# Side-chain swaps in a minibinder against a stress-response A/B barrel protein

The target was a stress-response A/B barrel domain-containing protein from Pseudomonadota.

Target sequence: MFSLVSLVHLAEGAEGDVSAALGALEARVARTLPGTFNGGDLIAHFDFADEDSYRDVLPAIDAVLGGGGVTRADSAFYRHGRHGAADPGLATGVYRALLLSADRPVSRPVLDKFEAEMVRMPHYIPAIRNWRLSRVIEARGERRWTHVWEQEYASLEGLNGPYMLHPYHWARIDRWFDPECPDWMIDTRLCHSFCAFGRAVLTA

Starting binder sequence: GDFYKLPAIIDGKLQFVKVILLDDDDDLSFDEDNHFELTAEAIVLDKGDKKERKAILTNKDGTFSLKYL

A model of the two together, with the target as the first chain:
């Protein structure tokens, strides 16, 4: 299983046409919620059974994202990585995606440690109901995106409270993101965005 | 040195702090079970007009607290 996530910045008045065009290509599309960082105006999420299915649809996707209705798009195509689904039936939740760039020479053990620490977050923070960490096969946009970190919460309270206040998040995970830390690896010009799709996308 | 950022309870109020653990053998224990009790001497890196202060950092069931010495 593979996915494409696109964080779409819209030209004025273009939301309806762009949403409809991406939906016709079988994306889940939703308006981003307030508080994103480089997260665009829409999140479009595509699932593909294989790379060939993605390659067949990609020219049509690129035509929409390169069209006059879109001012910027950050996209990542990835094979589904390590995951967990404590609530695969989540009906009215918050989907959150981070596009991350570890685009500098790092050793394989350092990269493995980063990934291992990231996937332990749901163990410490049960408010993360469903989750997936994936390595990017193909990136578009402002940076060479290397990872997509996906999460689903039952509500914004889970994100704004337990996630944002947990010491594991700050004492371990944030060290990879903070230029003041010796462990700093992730480009500060990341993207994070979130929306309500109306159903879980991180089901297995 | 190397520091940690974390939310901790100080005088009954939740605050974000930067701390340096004074003993090189002390570590914030986020291992497989993650809910260890920790009691460690630390220096709090004050962001206001206050001096850096020594404190006792305690972790109990994933909740950190600080008490200044």
């Amino acid at each position: 299983m593979f996915s494409l996530v696109s964080l779409v910045h819209l030209a004025e008045g273009a939301e309806g046409d762009v949403s409809a065009a991406l939906g016709a290509l079988e994306a889940r599309v939703a308006r981003t919620l307030p508080g994103t960082f480089n997260g665009g105006d829409l999140i479009a999420h595509f699932d593909f059974a294989d790379e060939d299915s993605y390659r067949d649809v990609l020219p049509a996707i690129d035509a929409v994202l390169g069209g006059g209705g879109v001012t910027r798009a950050d996209s990542a195509f990835y094979r589904h990585g390590r995951h967990g689904a404590a609530d695969p039936g989540l009906a009215t939740g918050v989907y959150r995606a981070l596009l991350l760039s570890a685009d500098r020479p790092v050793s394989r053990p350092v990269l493995d440690k980063f990934e291992a620490e990231m996937v332990r977050m749901p163990h410490y923070i049960p408010a993360i109901r469903n989750w997936r960490l994936s390595r990017v096969i193909e990136a578009r946009g402002e940076r060479r995106w290397t990872h997509v970190w996906e999460q689903e919460y039952a509500s914004l309270e889970g994100l704004n409270g337990p996630y944002m206040l947990h010491p594991y998040h700050w004492a371990r995970i944030d060290r990879w993101f903070d230029p003041e830390c010796p462990d700093w690896m992730i480009d500060t010009r990341l993207c994070h965005s979130f929306c309500a799709f109306g159903r879980a996308v991180l089901t297995a | 040195g190397d520091f940690y950022k974390l939310p901790a309870i100080i005088d009954g109020k939740l605050q974000f702090v930067k701390v340096i653990l004074l003993d090189d053998d002390d570590d914030l224990s986020f291992d497989e079970d993650n809910h260890f009790e920790l009691t460690a001497e630390a220096i709090v890196l004050d962001k206001g007009d206050k001096k850096e202060r020594k404190a006792i950092l305690t972790n109990k069931d994933g909740t950190f607290s600080l008490k200044y010495l």

All structures and changes in binding described here were computed from modelled interfaces rather than measured.

## Loop position 28 and the fifth strand

The first mutant changed the binder's leucine 28 to isoleucine, in a loop where the leucine's backbone formed a hydrogen bond with target Arg172. Once this swap was introduced, the design became a weaker predicted binder. No reliable bound structure emerged. Isoleucine branches closer to the backbone than leucine does, which may have strained the loop.

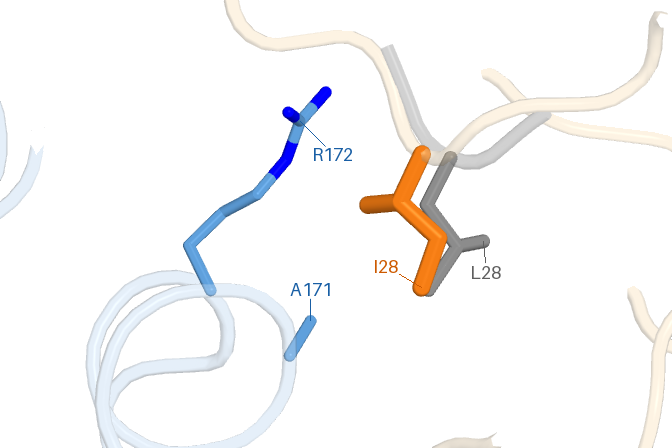
Leucine 28 to isoleucine near target Ala171 and Arg172, with the old side chain in gray, the new one in orange and target residues in blue. Dashes in these pictures mark polar contacts in a single prediction; a bond that most other predictions lack is treated as absent in the text.

The next swap was threonine 63 to glutamate in the binder's fifth strand, where the threonine had no consistent contact with the target. According to the structural model, it decreased binding. The mutant could not be placed with confidence, and the contacts offered no explanation.

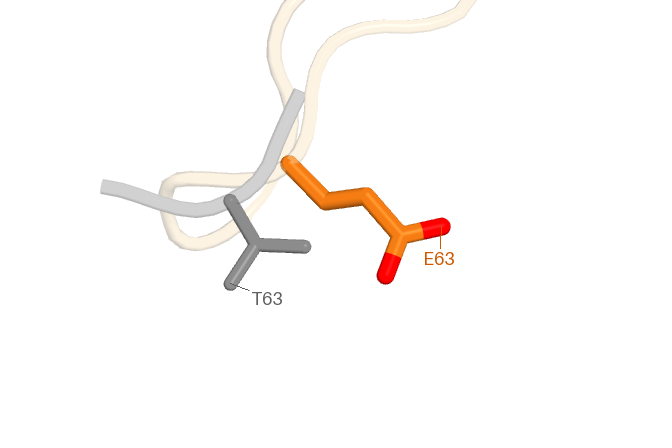
Threonine 63 to glutamate, with no target residue near enough to be drawn.

## Position 7 in the first strand

Proline 7 to leucine was paired with lysine 51 to glutamate. Binder Pro7 rested against target Pro167 and Trp170, while Lys51, in the fourth strand, made no lasting contact. The binder bearing both swaps was predicted to fall far short of the working design, which was still the starting sequence. Its bound position was uncertain. The proline was the likelier cause because it lay in the interface, but this mutant did not separate the swaps.

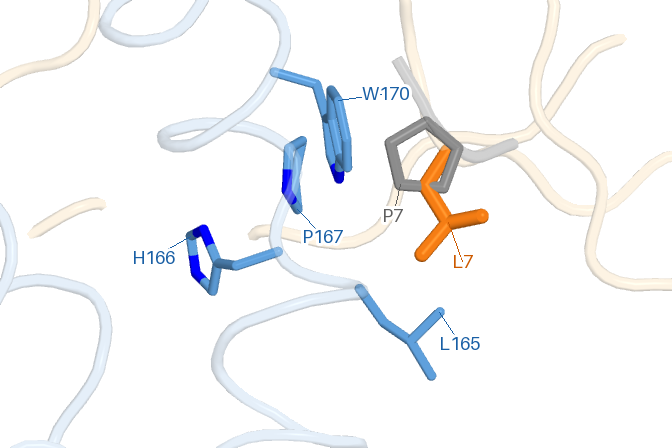
Proline 7 to leucine, overlaid on the earlier design's pose, with target Leu165, His166, Pro167 and Trp170.

Another mutant altered only that contact with target Pro167 and Trp170, changing proline 7 to isoleucine. With this swap, the design became a much weaker binder in the prediction. Again there was no dependable complex. Hydrophobicity alone was evidently not enough here, and proline's compact ring or its restraint on the backbone probably mattered.

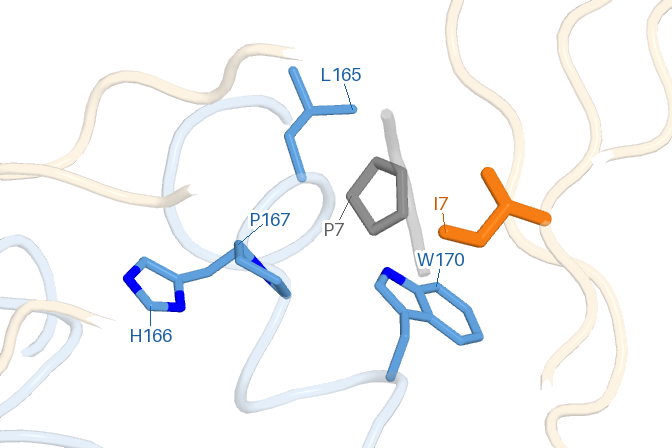
Proline 7 to isoleucine, superimposed on the earlier design's pose, beside target Leu165, His166, Pro167 and Trp170.

## The loops facing target His123, Tyr124 and Arg175

Leucine 28 to isoleucine was next combined with glutamate 32 to aspartate. The original residues made backbone hydrogen bonds with target Arg172 and His123, respectively. The model indicated that the pair decreased binding. It gave no trustworthy structure, and since the isoleucine had been unfavorable alone, little could be inferred about the aspartate.

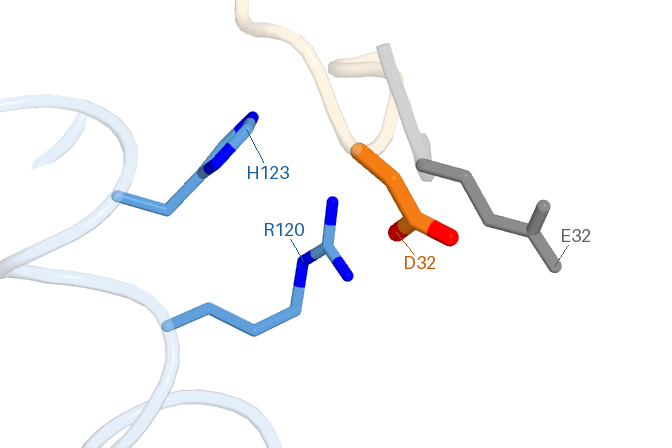
Glutamate 32 to aspartate, laid onto the earlier design's pose, near target Arg120 and His123.

The following mutant carried asparagine 34 to proline and threonine 63 to glutamate. Binder Asn34 lay in a loop against target Tyr124, whereas Thr63 had no regular partner on the target. This binder outperformed the working design in the prediction and replaced it, so both swaps were carried forward. Neither new residue touched the target consistently, leaving the gain unexplained by direct contacts. The glutamate had been unfavorable alone, which suggested that the proline helped, perhaps by stiffening the loop, although it was never tested separately.

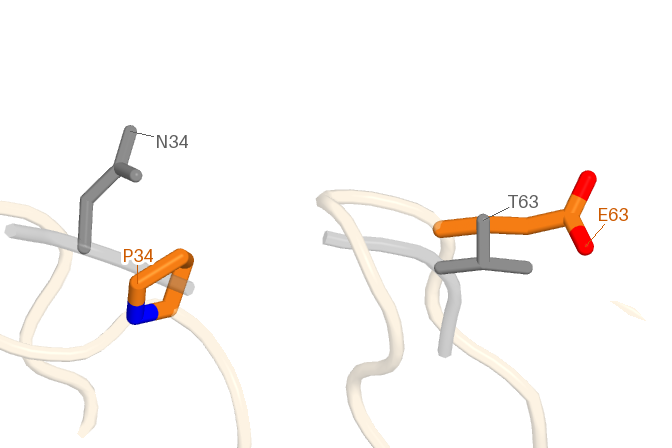
Asparagine 34 to proline and threonine 63 to glutamate, with the old binder laid onto the new pose and no target residue close enough to draw.

Near the binder's N-terminus, phenylalanine 3 was changed to asparagine. Its ring had packed against target Glu180 and Cys181, and its backbone had hydrogen-bonded to target Arg175. Once the asparagine was introduced, predicted binding became much weaker. The model found no convincing way to seat the mutant. A small polar side chain presumably could not cover the surface that the ring had buried.

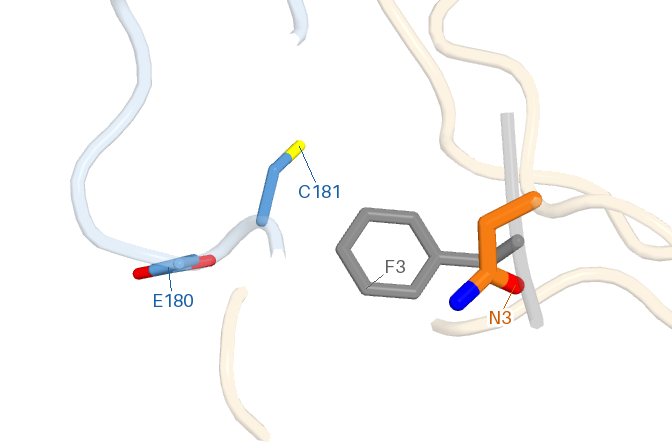
Phenylalanine 3 to asparagine beside target Glu180 and Cys181.

Leucine 28 to isoleucine was then tested in the updated working design, where the leucine's backbone still bonded to target Arg172. According to the structural model, the swap decreased binding. This time a complex could be examined, and in it Ile28 only grazed that arginine, without the hydrogen bond. This supported the idea that branching next to the backbone disturbed the loop's fit.

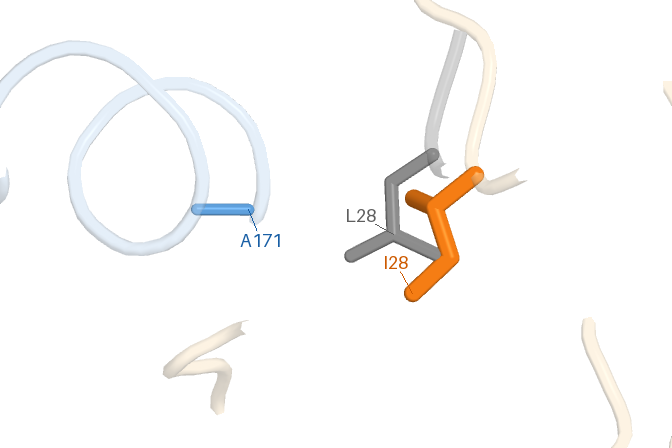
Leucine 28 to isoleucine next to target Ala171.

## The first strand against target Trp170 and Asp178

Proline 7 to leucine was combined with glutamate 32 to aspartate. In the working design, Pro7 nestled against target Leu165, His166, Pro167 and Trp170, while Glu32 no longer held a steady contact. The binder bearing these swaps was computed to underperform the working design by a wide margin. Its placement was unresolved. The result matched the earlier replacements of Pro7, making the leucine the more likely cause.

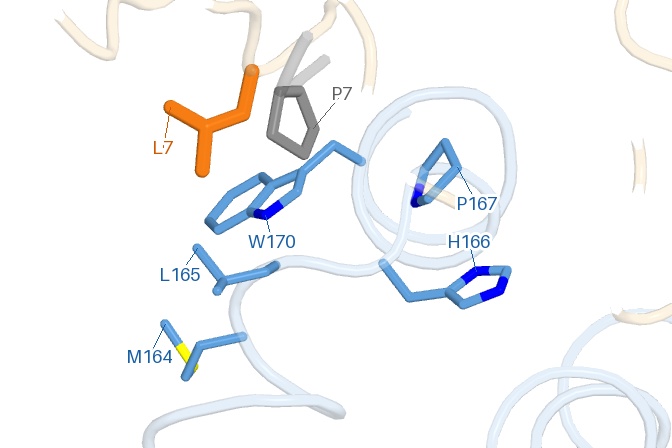
Proline 7 to leucine among target Met164, Leu165, His166, Pro167 and Trp170.

The next mutant changed lysine 5 to leucine and proline 7 to lysine. Binder Lys5 formed salt bridges with target Asp178 and Glu180, and Pro7 occupied the patch around target Pro167 and Trp170. With both swaps in place, the design became a far weaker predicted binder. No credible complex was obtained. The mutant removed a positive charge from an acidic site and put one on a largely nonpolar surface, and either change could have been costly.

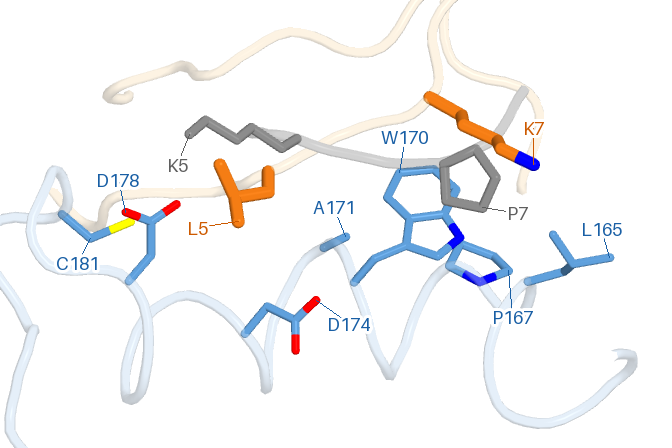
Lysine 5 to leucine and proline 7 to lysine, with nearby target residues including Pro167, Trp170, Asp174 and Asp178.

## Around target His123, His166 and Pro167

Glutamate 32 to aspartate was next paired with glycine 62 to asparagine. Both were binder loop positions: Glu32 lacked a stable contact, and Gly62 just brushed target Pro167. According to the structural model, the pair increased binding, and this mutant became the working design.

Asp32 made backbone hydrogen bonds with target His123 and Tyr124, along with a further hydrogen bond to His123. Asn62 lay against target His166 and hydrogen-bonded to it. Elsewhere, binder Asn59 came to rest on target Pro167, while binder Pro7 lost its contact with that residue and binder Phe16 moved off target Leu165. Short polar side chains plausibly suited these histidine-bearing edges of the site, but the gain could not be assigned to either swap.

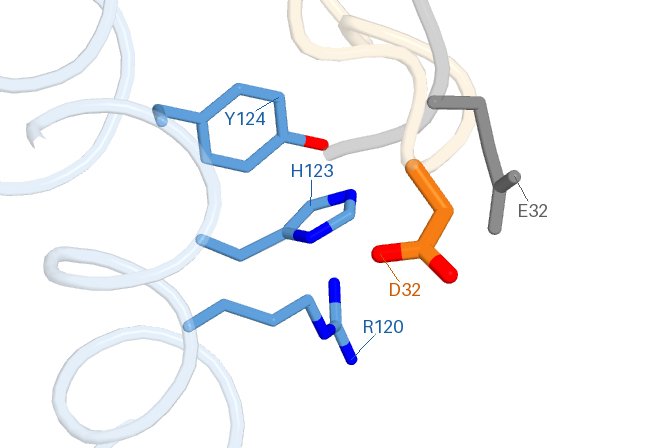
Glutamate 32 to aspartate near target Arg120, His123 and Tyr124, with the old binder overlaid on the new pose.

In the binder's fourth strand, asparagine 59 was changed to leucine at its point of contact with target Pro167. The binder bearing this swap was predicted to outperform the working design and took its place. Leu59 kept the contact, and binder Leu6 now packed against target Trp170 and Ala171. A hydrocarbon side chain probably matched the nonpolar proline ring better than an amide had. The gain came despite the loss of the Asn62 hydrogen bond to target His166 and of the additional Asp32 bond to target His123, suggesting that packing counted for more here.

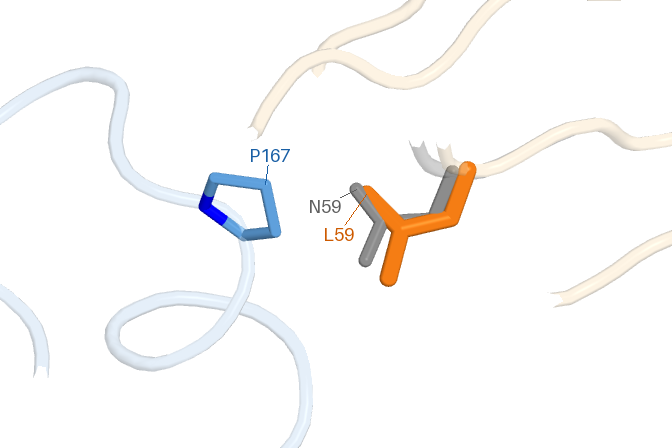
Asparagine 59 to leucine against target Pro167.

The neighboring swap, threonine 58 to isoleucine, replaced a binder residue with no persistent target contact. Once it was introduced, predicted binding was neither appreciably tighter nor weaker, and the working design kept its threonine. Ile58 also stayed clear of the target, so the added hydrophobic surface presumably had nothing there to bury.

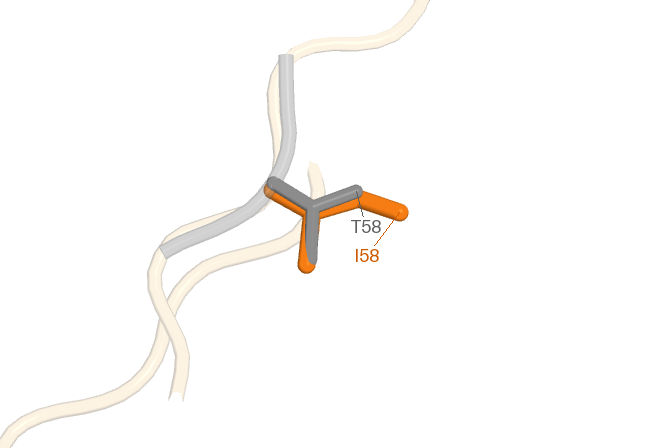
Threonine 58 to isoleucine, with no target residue within drawing range.

## Lys5 and the aromatic contacts

Lysine 5 to leucine was combined with phenylalanine 64 to tyrosine. Binder Lys5 lay along target Asp178 and formed salt bridges with it and Glu180, while Phe64, in the fifth strand, packed against target Pro167. The model indicated that these swaps sharply decreased binding. The bound arrangement was too uncertain to interpret. Loss of the salt bridges was a plausible cause, though a hydroxyl near the nonpolar contact may also have contributed.

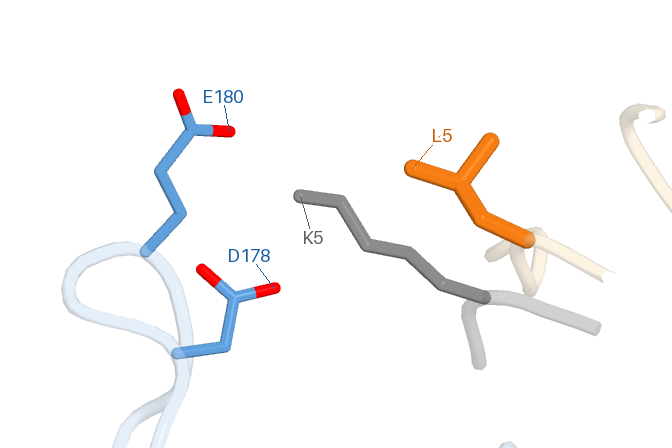
Lysine 5 to leucine facing target Asp178 and Glu180.

Another mutant joined lysine 5 to leucine with leucine 6 to isoleucine. These first-strand residues had engaged the target's Asp178 and Glu180 and its Trp170 and Ala171, respectively. This binder greatly underperformed the working design in the prediction. It too lacked a well-defined complex. Every mutant with leucine at position 5 had fared very poorly, which pointed to a need for the positive charge, although each also carried a second swap.

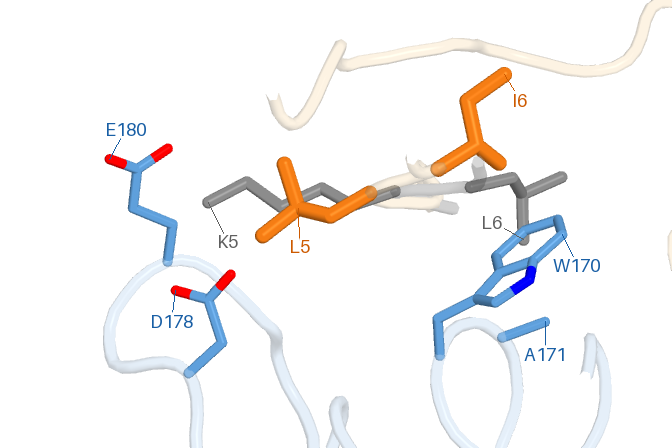
Lysine 5 to leucine and leucine 6 to isoleucine near target Trp170, Ala171, Asp178 and Glu180.

Phenylalanine 16 to tyrosine was tested with phenylalanine 64 to leucine. Binder Phe16, in the second strand, leaned on target Trp170, and Phe64 on target Pro167. With these swaps, the design became a weaker binder in the model. Both new residues kept those partners, and binder Asn62 regained its hydrogen bond to target His166, but binder Phe30 lost contact with target Ala171. The added hydroxyl or the smaller leucine may have loosened the packing.

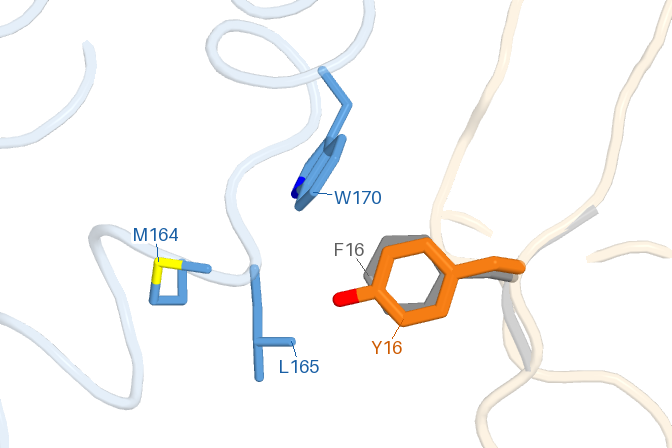
Phenylalanine 16 to tyrosine beside target Met164, Leu165 and Trp170.

Phenylalanine 3 to tryptophan was paired with phenylalanine 16 to isoleucine. Phe3 covered target Glu180 and Cys181 and bonded through its backbone to target Arg175, while Phe16 contacted target Trp170. According to the structural model, the pair greatly decreased binding. The new residues retained all these contacts, and binder Lys5 shifted its packing from target Asp178 to Trp170. Such small changes did not explain so large a drop. Excess bulk at position 3 or loss of the ring at position 16 might have been responsible.

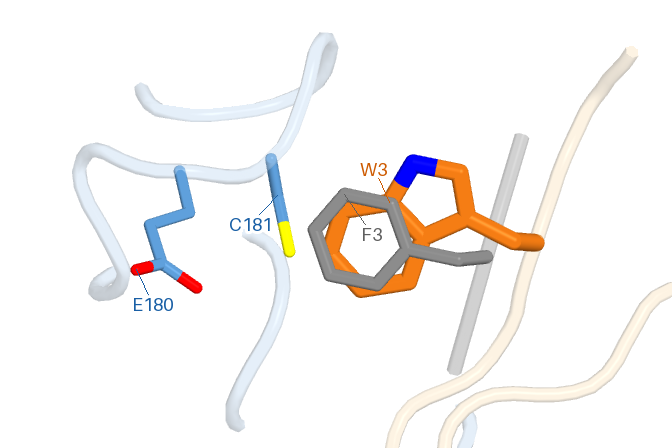
Phenylalanine 3 to tryptophan next to target Glu180 and Cys181.

## What the target favored

The best design overall carried five swaps: glutamate 32 to aspartate, asparagine 34 to proline, asparagine 59 to leucine, glycine 62 to asparagine and threonine 63 to glutamate. It was predicted to bind far better than the starting design, through a confidently modelled interface.

Final binder sequence: GDFYKLPAIIDGKLQFVKVILLDDDDDLSFDDDPHFELTAEAIVLDKGDKKERKAILTLKDNEFSLKYL

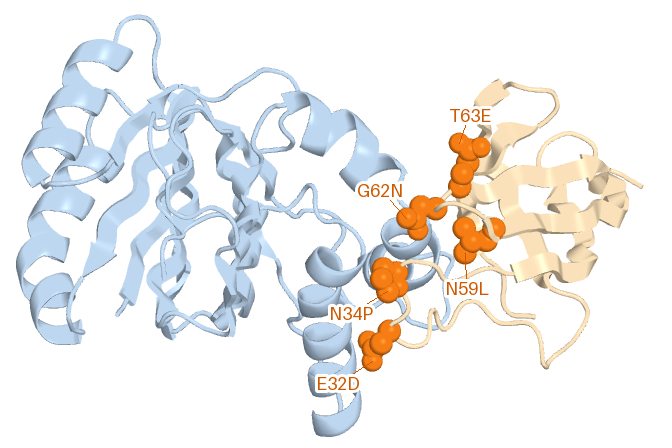
The final complex, with the target in pale blue, the binder in pale orange and the side chains that differ from the start as orange spheres.

The predictions favored nonpolar side chains over the target's helical surface at Leu165, Pro167, Trp170 and Ala171. Binder Leu6, Pro7 and Phe16 met Trp170, Leu59 and Phe64 met Pro167, Leu14 covered Leu165, and Tyr4 and Leu28 lay against Ala171. Binder Phe30, which was never varied, reached from target Tyr124 to Arg172, while Phe3 held target Glu180 and Cys181.

Around this core, the modelled interface favored complementary charges and short polar groups. Binder Lys5 paired with target Asp178 and Glu180, Lys18 with Glu180, and Asp2 with Arg175. In the final complex, binder Asp32 formed a salt bridge with target Arg120 and backbone hydrogen bonds with His123 and Tyr124, while Pro34 rested on target His123 and Asn62 on target His166.

The predictions argued against replacing binder Pro7, putting a small polar residue at position 3 or using isoleucine at position 28. With less certainty, because those swaps came in pairs, they also favored keeping the charge of Lys5 and the phenylalanines at positions 16 and 64. Added hydrophobicity was predicted to help at position 59, which faced a nonpolar partner, and to bring nothing at position 58, which did not touch the target.